The target is the bacterial ribosomal silencing factor RsfS.

Target sequence: MQGTELQQFVIDKLEDSKAQDIVSIDVRGKSNITDCMVICTGTSNRHLMSVAHNLVDDCREAGIMPLGVEGQGISDWIIVDLGELMVHVMQEDSRRMYELEKLWS

Starting binder sequence: MKKIVIRILLYILANLRQAEHELQYILDMIEENGNGEVGEYYDRLDELKEDVKEAADIVYDILKELN

Co-folded model of the target and the binder:
């Protein structure tokens, strides 16, 4: 599973876990490397952990092994890296503070 | 190379945010319980938290400049 199929799979799973304000950012470069970022909001640390754990579990069931999961624990930002797609699960304050959308604009 | 560096810096930033929150959690526990054994480290842990926050600011500045 890859490309737009992977992106839709991830978006669907984030919606199932009640993540809010899900945004997909195409970060295609001019050459041959394309990264996509999906950013969503969780309402609490507990919700972030639930969203991230559910996504990781669903990916594994579908035969997709995450390259890394960063920021687990007492945090306001968890990254689930699927390789061609990076998922950012953030609380509202951290999402507003770092404005990841501007980093890719 | 630039995208790989940005990816790793994002990992570092998220992990630094976690470290800051974990340190704050420890500081909050000391304030609530006031215990001397761990409480004697309060000032050093608070200083460490500020250093971690400053490191996160540096990483974020670099991320902004790379874009």
């Amino acid at each position: 599973m890859q490309g737009t199929e992977l992106q839709q799979f991830v978006i669907d799973k984030l919606e199932d876990s009640k993540a809010q304000d899900i945004v997909s950012i195409d970060v295609r470069g001019k050459s041959n490397i394309t990264d996509c970022m999906v950013i969503c909001t969780g309402t609490s640390n507990r919700h972030l952990m639930s969203v991230a754990h559910n996504l990781v579990d669903d990916c594994r069931e579908a035969g997709i092994m995450p390259l890394g999961v960063e920021g687990q624990g007492i945090s306001d930002w968890i990254i689930v890296d699927l390789g061609e797609l990076m998922v950012h699960v953030m609380q509202e304050d951290s999402r507003r503070m770092y404005e990841l959308e501007k980093l890719w604009s | 190379m630039k995208k790989i560096v940005i990816r790793i810096l994002l990992y570092i930033l998220a992990n630094l945010r976690q470290a800051e929150h974990e340190l704050q959690y420890i500081l909050d526990m000391i304030e609530e319980n006031g215990n001397g054994e761990v409480g004697e480290y309060y000032d050093r842990l608070d200083e460490l938290k500020e250093d971690v926050k400053e490191a996160a600011d540096i990483v974020y500045d670099i991320l902004k400049e790379l874009n």

All structures and outcomes here are computational predictions, not laboratory measurements.

What happens if the first trial changes the binder's L to W at position 10 and D to F at position 57?

Prediction: The variant outperforms the start in silico and becomes the current lead. On helix 1, L10 touches the target's W77 and W104, while the larger tryptophan also reaches I79, M86, H88, L100 and L103. On helix 2, F57 meets the target's M97 and Y98, where aspartate had no lasting contact. Both plausibly bury more nonpolar surface, but this trial cannot divide the credit.

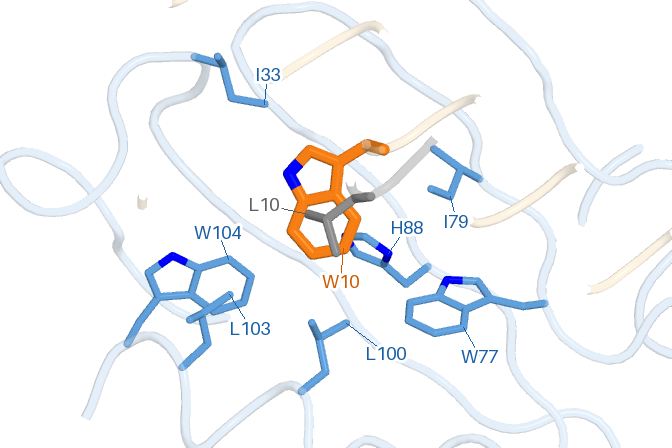
L to W at position 10, with the old side chain gray, the new one orange and target residues, including W77, I79 and W104, blue. In every panel, a dashed line is a polar contact in that particular model; the text goes by what most predictions agree on, which may be fewer bonds.

How does the binder fare with Y to H at position 11 and Y to L at position 60?

Prediction: Predicted affinity decreases sharply. H11 keeps a hydrogen bond to the target's D81 and adds one to E70. L60, however, loses tyrosine's contact with target L100 and its hydrogen bond to the Y98 backbone. The missing ring on helix 2 may matter, though either substitution could be responsible.

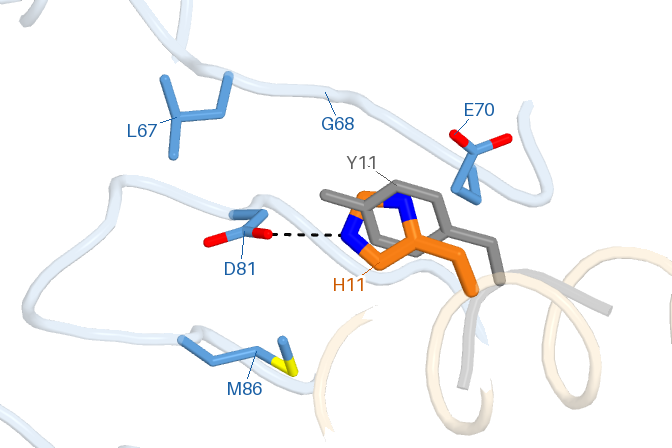
Y to H at position 11, near target G68, E70 and D81.

What about K to R at position 3, E to F at position 22 and N to A at position 67?

Prediction: This combination underperforms the current lead in silico. R3 adds a hydrogen bond to the target's N32 backbone and touches I33, while F22 rests on target I74 as glutamate did. At the binder's tail, alanine cannot keep asparagine's hydrogen bond to target W104, one possible cost.

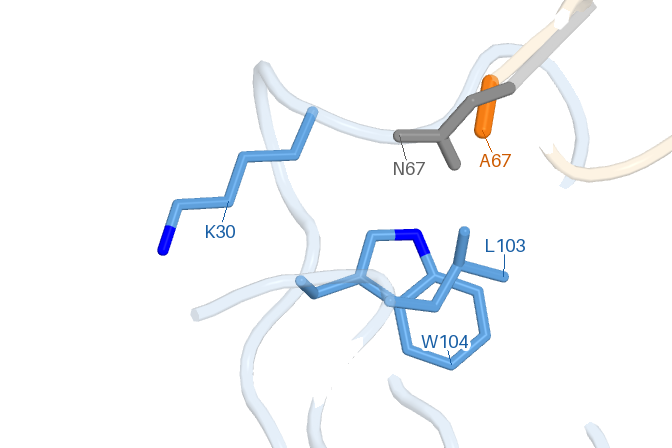
N to A at position 67, beside target K30, L103 and W104.

What follows from W to L at position 10 alone?

Prediction: The reversal is predicted to destabilize the complex greatly. Leucine reaches only the target's M86 and W104, leaving much of the hydrophobic patch that tryptophan covered. This isolates binder W10 as important, probably because its broad ring spans a surface that leucine cannot.

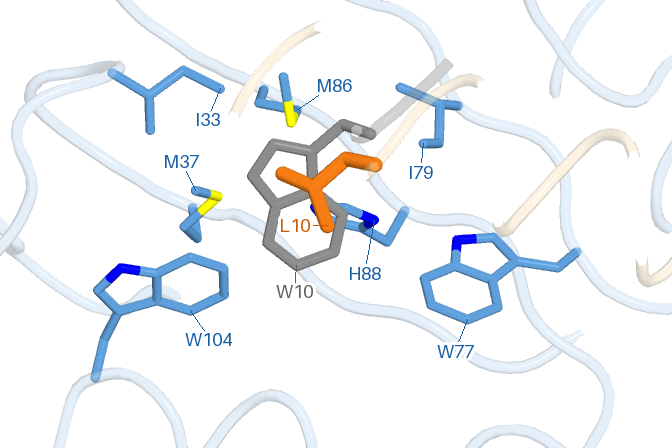
W to L at position 10, among target W77, I79, M86 and W104.

How does Y to R at position 11 compare?

Prediction: Computed affinity decreases. Arginine forms a salt bridge with the target's E70 but gives up tyrosine's packing and hydrogen bond with D81. The binder's N15 also loses its hydrogen bonds to target E70 and G71. The new charge pair apparently does not repay the disturbed polar network.

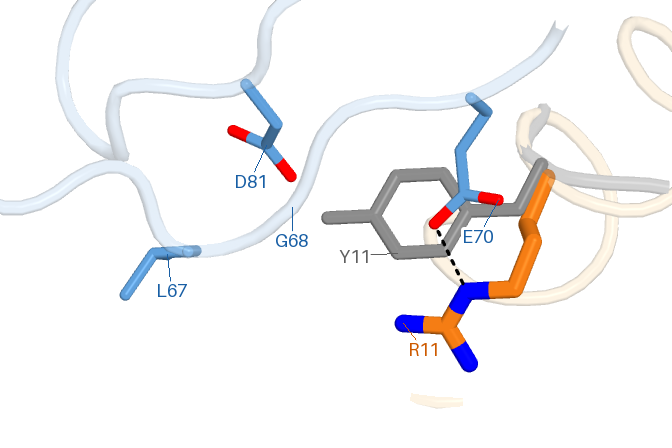
Y to R at position 11, with target E70 and D81.

What do R to E at position 17 and F to D at position 57 do together?

Prediction: The pair underperforms heavily in silico. In the current lead, R17 forms a salt bridge with target D76 and lies against W77 and Y98, while binder F57 covers target M97 and Y98. The variant cannot be placed reliably, so its contacts are unknown. Repulsion from D76 and lost nonpolar packing are reasonable guesses.

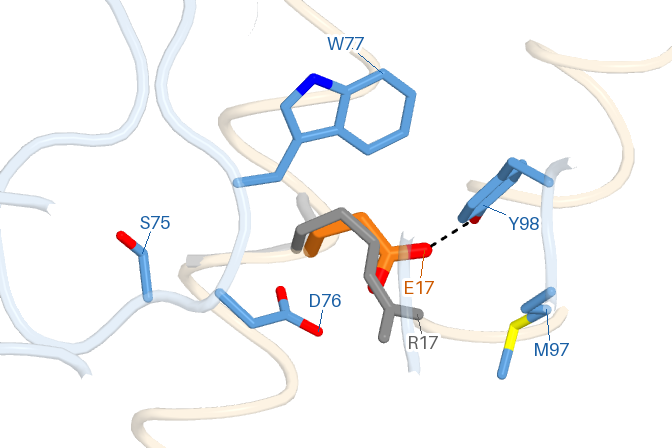
R to E at position 17, near target D76, W77 and Y98.

Where does Y to I at position 25 leave the design?

Prediction: Modelled affinity decreases. Either side chain touches the target's I74, but the binder's E22 loses its own contact there, and its N67 parts from target L103. The flat ring may support this loop contact better than a branched side chain.

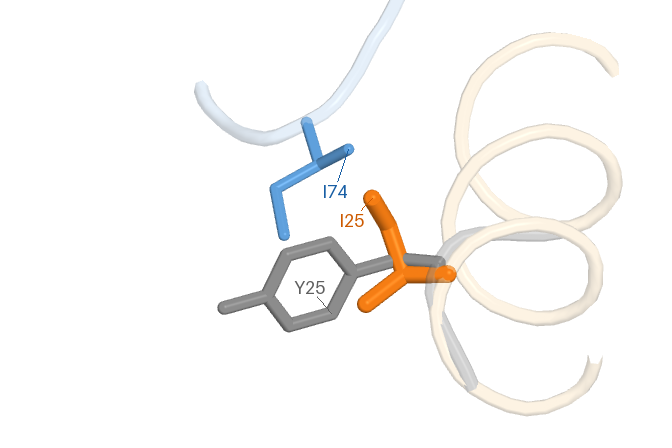
Y to I at position 25, beside target I74.

What comes of R to Q at position 17 with H to K at position 21?

Prediction: These substitutions are predicted to destabilize the complex strongly. Q17 stays against the target's W77 and Y98 and hydrogen-bonds to Y98, but loses the salt bridge to D76. K21 forms its own bridge to D76, replacing histidine's hydrogen bond. Moving the positive charge a turn along the helix seems not to be an equal exchange.

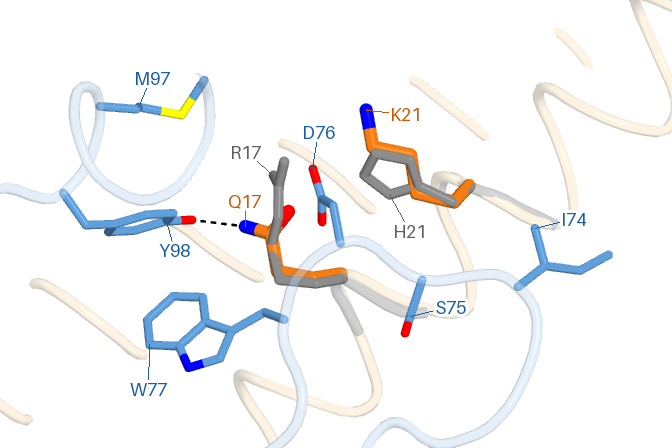
R to Q at position 17 and H to K at position 21, with target I74, D76 and Y98.

What if a trial combines W to F at position 10, H to Y at position 21 and Y to D at position 25?

Prediction: Predicted affinity falls steeply. F10 retains much of the target's hydrophobic patch and gains I33, but misses W77 and L103. Y21 trades a hydrogen bond with target D76 for one with Q91, and D25 puts a charge against the target's nonpolar I74. Any of these could contribute.

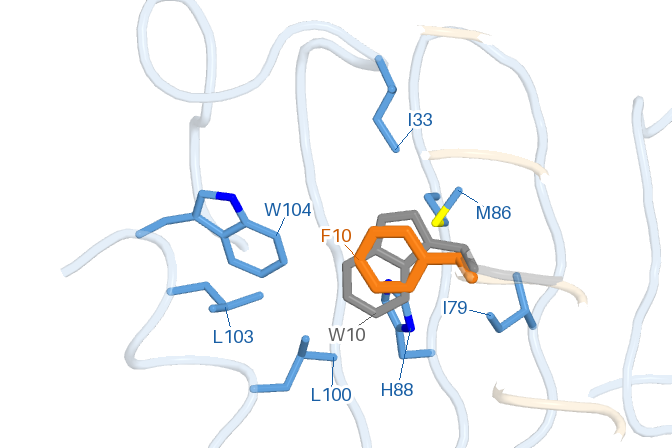
W to F at position 10, among target I33, I79, L103 and W104.

What is the effect of R to M at position 7 and L to H at position 66?

Prediction: The variant performs about the same in silico, and the current lead stays. Methionine only grazes the target's I33 and D81, losing arginine's backbone hydrogen bond and salt bridge. Binder position 66 contributes little contact before or after. Those arginine bonds appear dispensable in this setting.

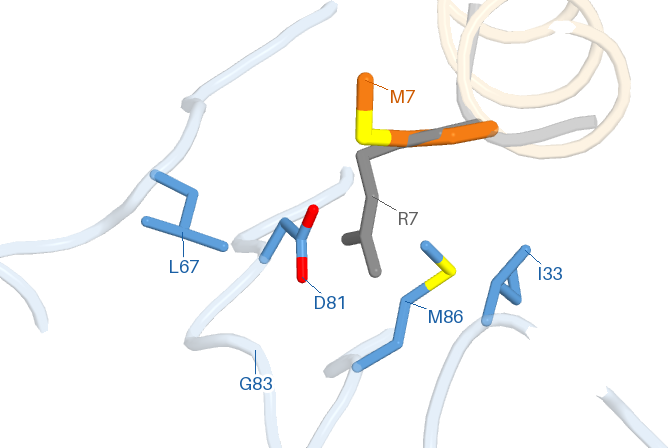
R to M at position 7, near target I33 and D81.

How about A to S at position 55, Y to F at position 60 and N to Q at position 67?

Prediction: Predicted affinity increases, and all three substitutions enter the current lead. S55, like alanine, makes no persistent contact. F60 keeps its ring against the target's Y98 and L100 without tyrosine's hydrogen bond, suggesting that the hydroxyl is expendable. Q67 hydrogen-bonds to target S31 instead of W104. The contacts single out no cause for the gain.

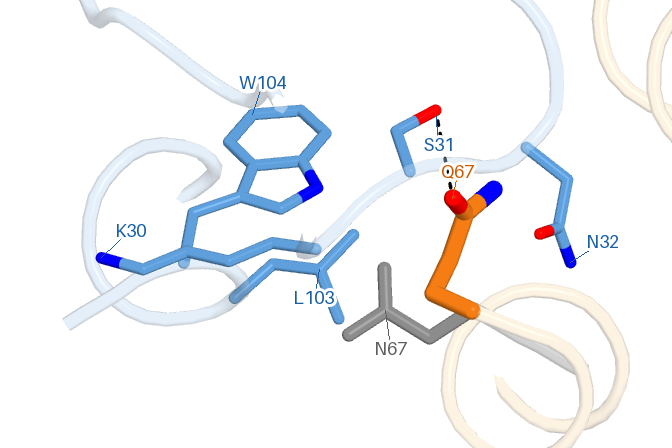
N to Q at position 67, with target S31, L103 and W104.

What does I to D at position 6 do?

Prediction: It is predicted to stabilize the complex and is carried forward. Aspartate touches the target's I33 just as isoleucine did. Binder R7 gains packing against I33, while binder Q67 settles against target W104 and loses its bond to S31. These small shifts do not clearly explain the improvement.

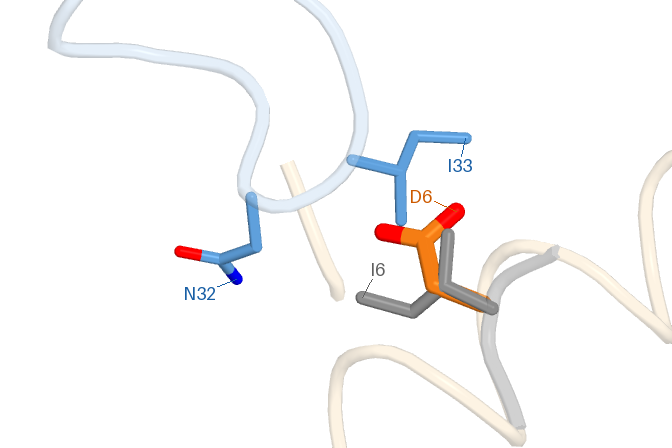
I to D at position 6, beside target N32 and I33.

What happens with K to L at position 3, R to I at position 7 and Q to I at position 18?

Prediction: The variant underperforms by a wide margin in silico. It yields no trustworthy bound arrangement. In the current lead, K3 touches target N32, R7 bonds to target I33 and D81, and Q18 hydrogen-bonds to the target's Q72 backbone. Nonpolar side chains cannot make such bonds, which may account for the drop.

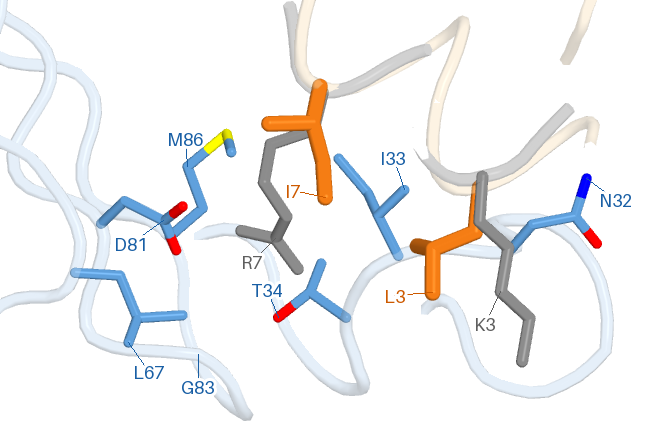
R to I at position 7 and K to L at position 3, laid onto the earlier design's pose near target N32, I33 and D81.

How does the complex respond to N to Y at position 15?

Prediction: Computed affinity is essentially unchanged, so N15 stays. Tyrosine keeps a hydrogen bond to the target's E70 and leans against it, but lacks asparagine's bond to the G71 backbone. The gain and loss may cancel.

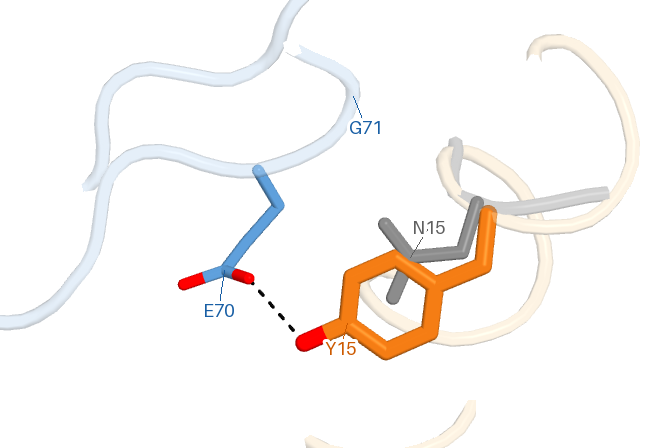
N to Y at position 15, with target E70 and G71.

What results from K to Y at position 2, A to M at position 14 and F to V at position 57?

Prediction: A large decrease in affinity is predicted. Binder position 2 only brushes target N32 either way. M14 adds contacts with the target's G71 and W77, but binder W10 loses target L100 and L103, and V57 no longer reaches target M97 or Y98. Methionine may crowd the interface while valine leaves a gap.

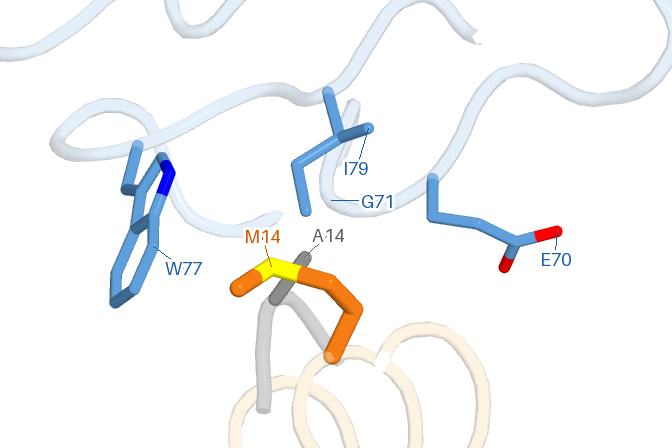
A to M at position 14, among target E70, G71, W77 and I79.

And what of Y to M at position 11, F to V at position 57 and Q to I at position 67?

Prediction: Together they are predicted to destabilize the complex severely. M11 loses tyrosine's hold on the target's G68 and D81, and V57 scarcely reaches target Y98. I67 touches the target's L103 and W104 without glutamine's hydrogen bond. Removing aromatic rings from both helices is a plausible cause, though neither is isolated here.

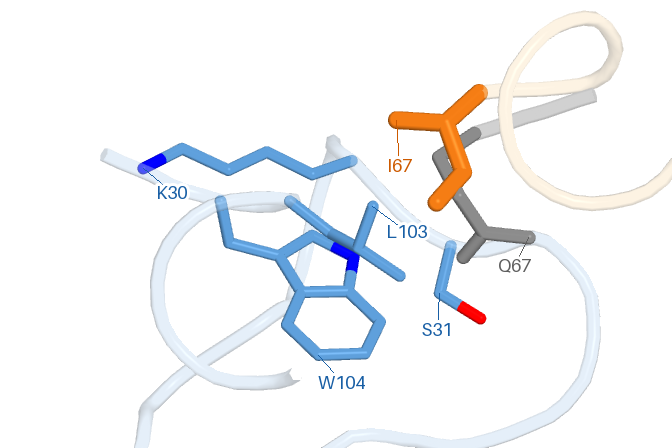
Q to I at position 67, near target L103 and W104.

How do R to F at position 7, A to T at position 14 and Q to Y at position 67 fare?

Prediction: They greatly underperform the current lead in silico. F7 lies against the target's I33, D81 and M86 without arginine's polar bonds, and T14 exchanges target E70 for W77. Y67 spreads onto the target's K30, S31 and L103 but loses the hydrogen bond to W104. Binder Y11 also loses packing with target G68 and D81, so the added bulk may disturb neighbouring contacts.

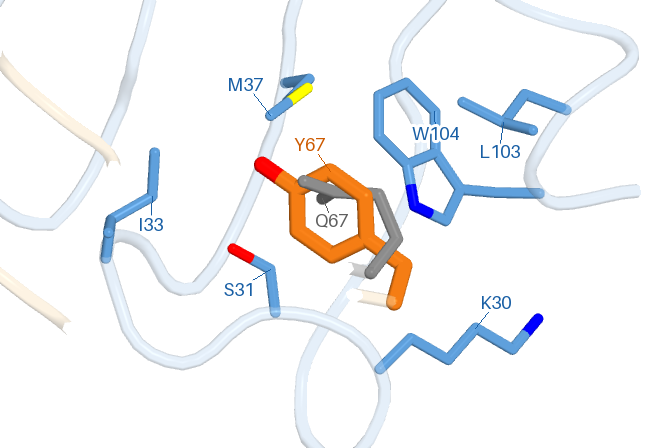
Q to Y at position 67, with target K30, S31, L103 and W104.

The best design overall comes from trial 12 and far outperforms the start in silico. It carries I to D at position 6, L to W at position 10, A to S at position 55, D to F at position 57, Y to F at position 60 and N to Q at position 67.

Final binder sequence: MKKIVDRILWYILANLRQAEHELQYILDMIEENGNGEVGEYYDRLDELKEDVKESAFIVFDILKELQ

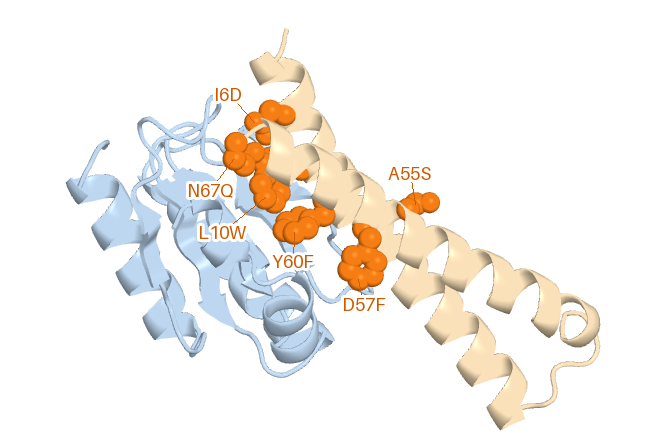
The whole final complex, with the target pale blue, the binder pale orange and side chains that differ from the start as orange spheres.

What, then, does RsfS want from a binder? The predictions most clearly favor tryptophan at binder position 10, spanning the target's hydrophobic patch around W77, I79, L100 and W104. Single substitutions also support tyrosine at position 11 beside target E70 and D81, tyrosine at position 25 against target I74, and aspartate at position 6, for unclear reasons.

With less certainty, the combined trials favor aromatic rings at binder positions 57 and 60 around target Y98, arginine at 17 and histidine at 21 near target D76, a small residue at 14, and hydrogen-bonding side chains at 18 and 67. The binder appears to tolerate methionine at 7 and tyrosine at 15. The predictions argue against shrinking the aromatic anchors, moving the positive charge from position 17, or replacing several polar contacts with nonpolar bulk at once.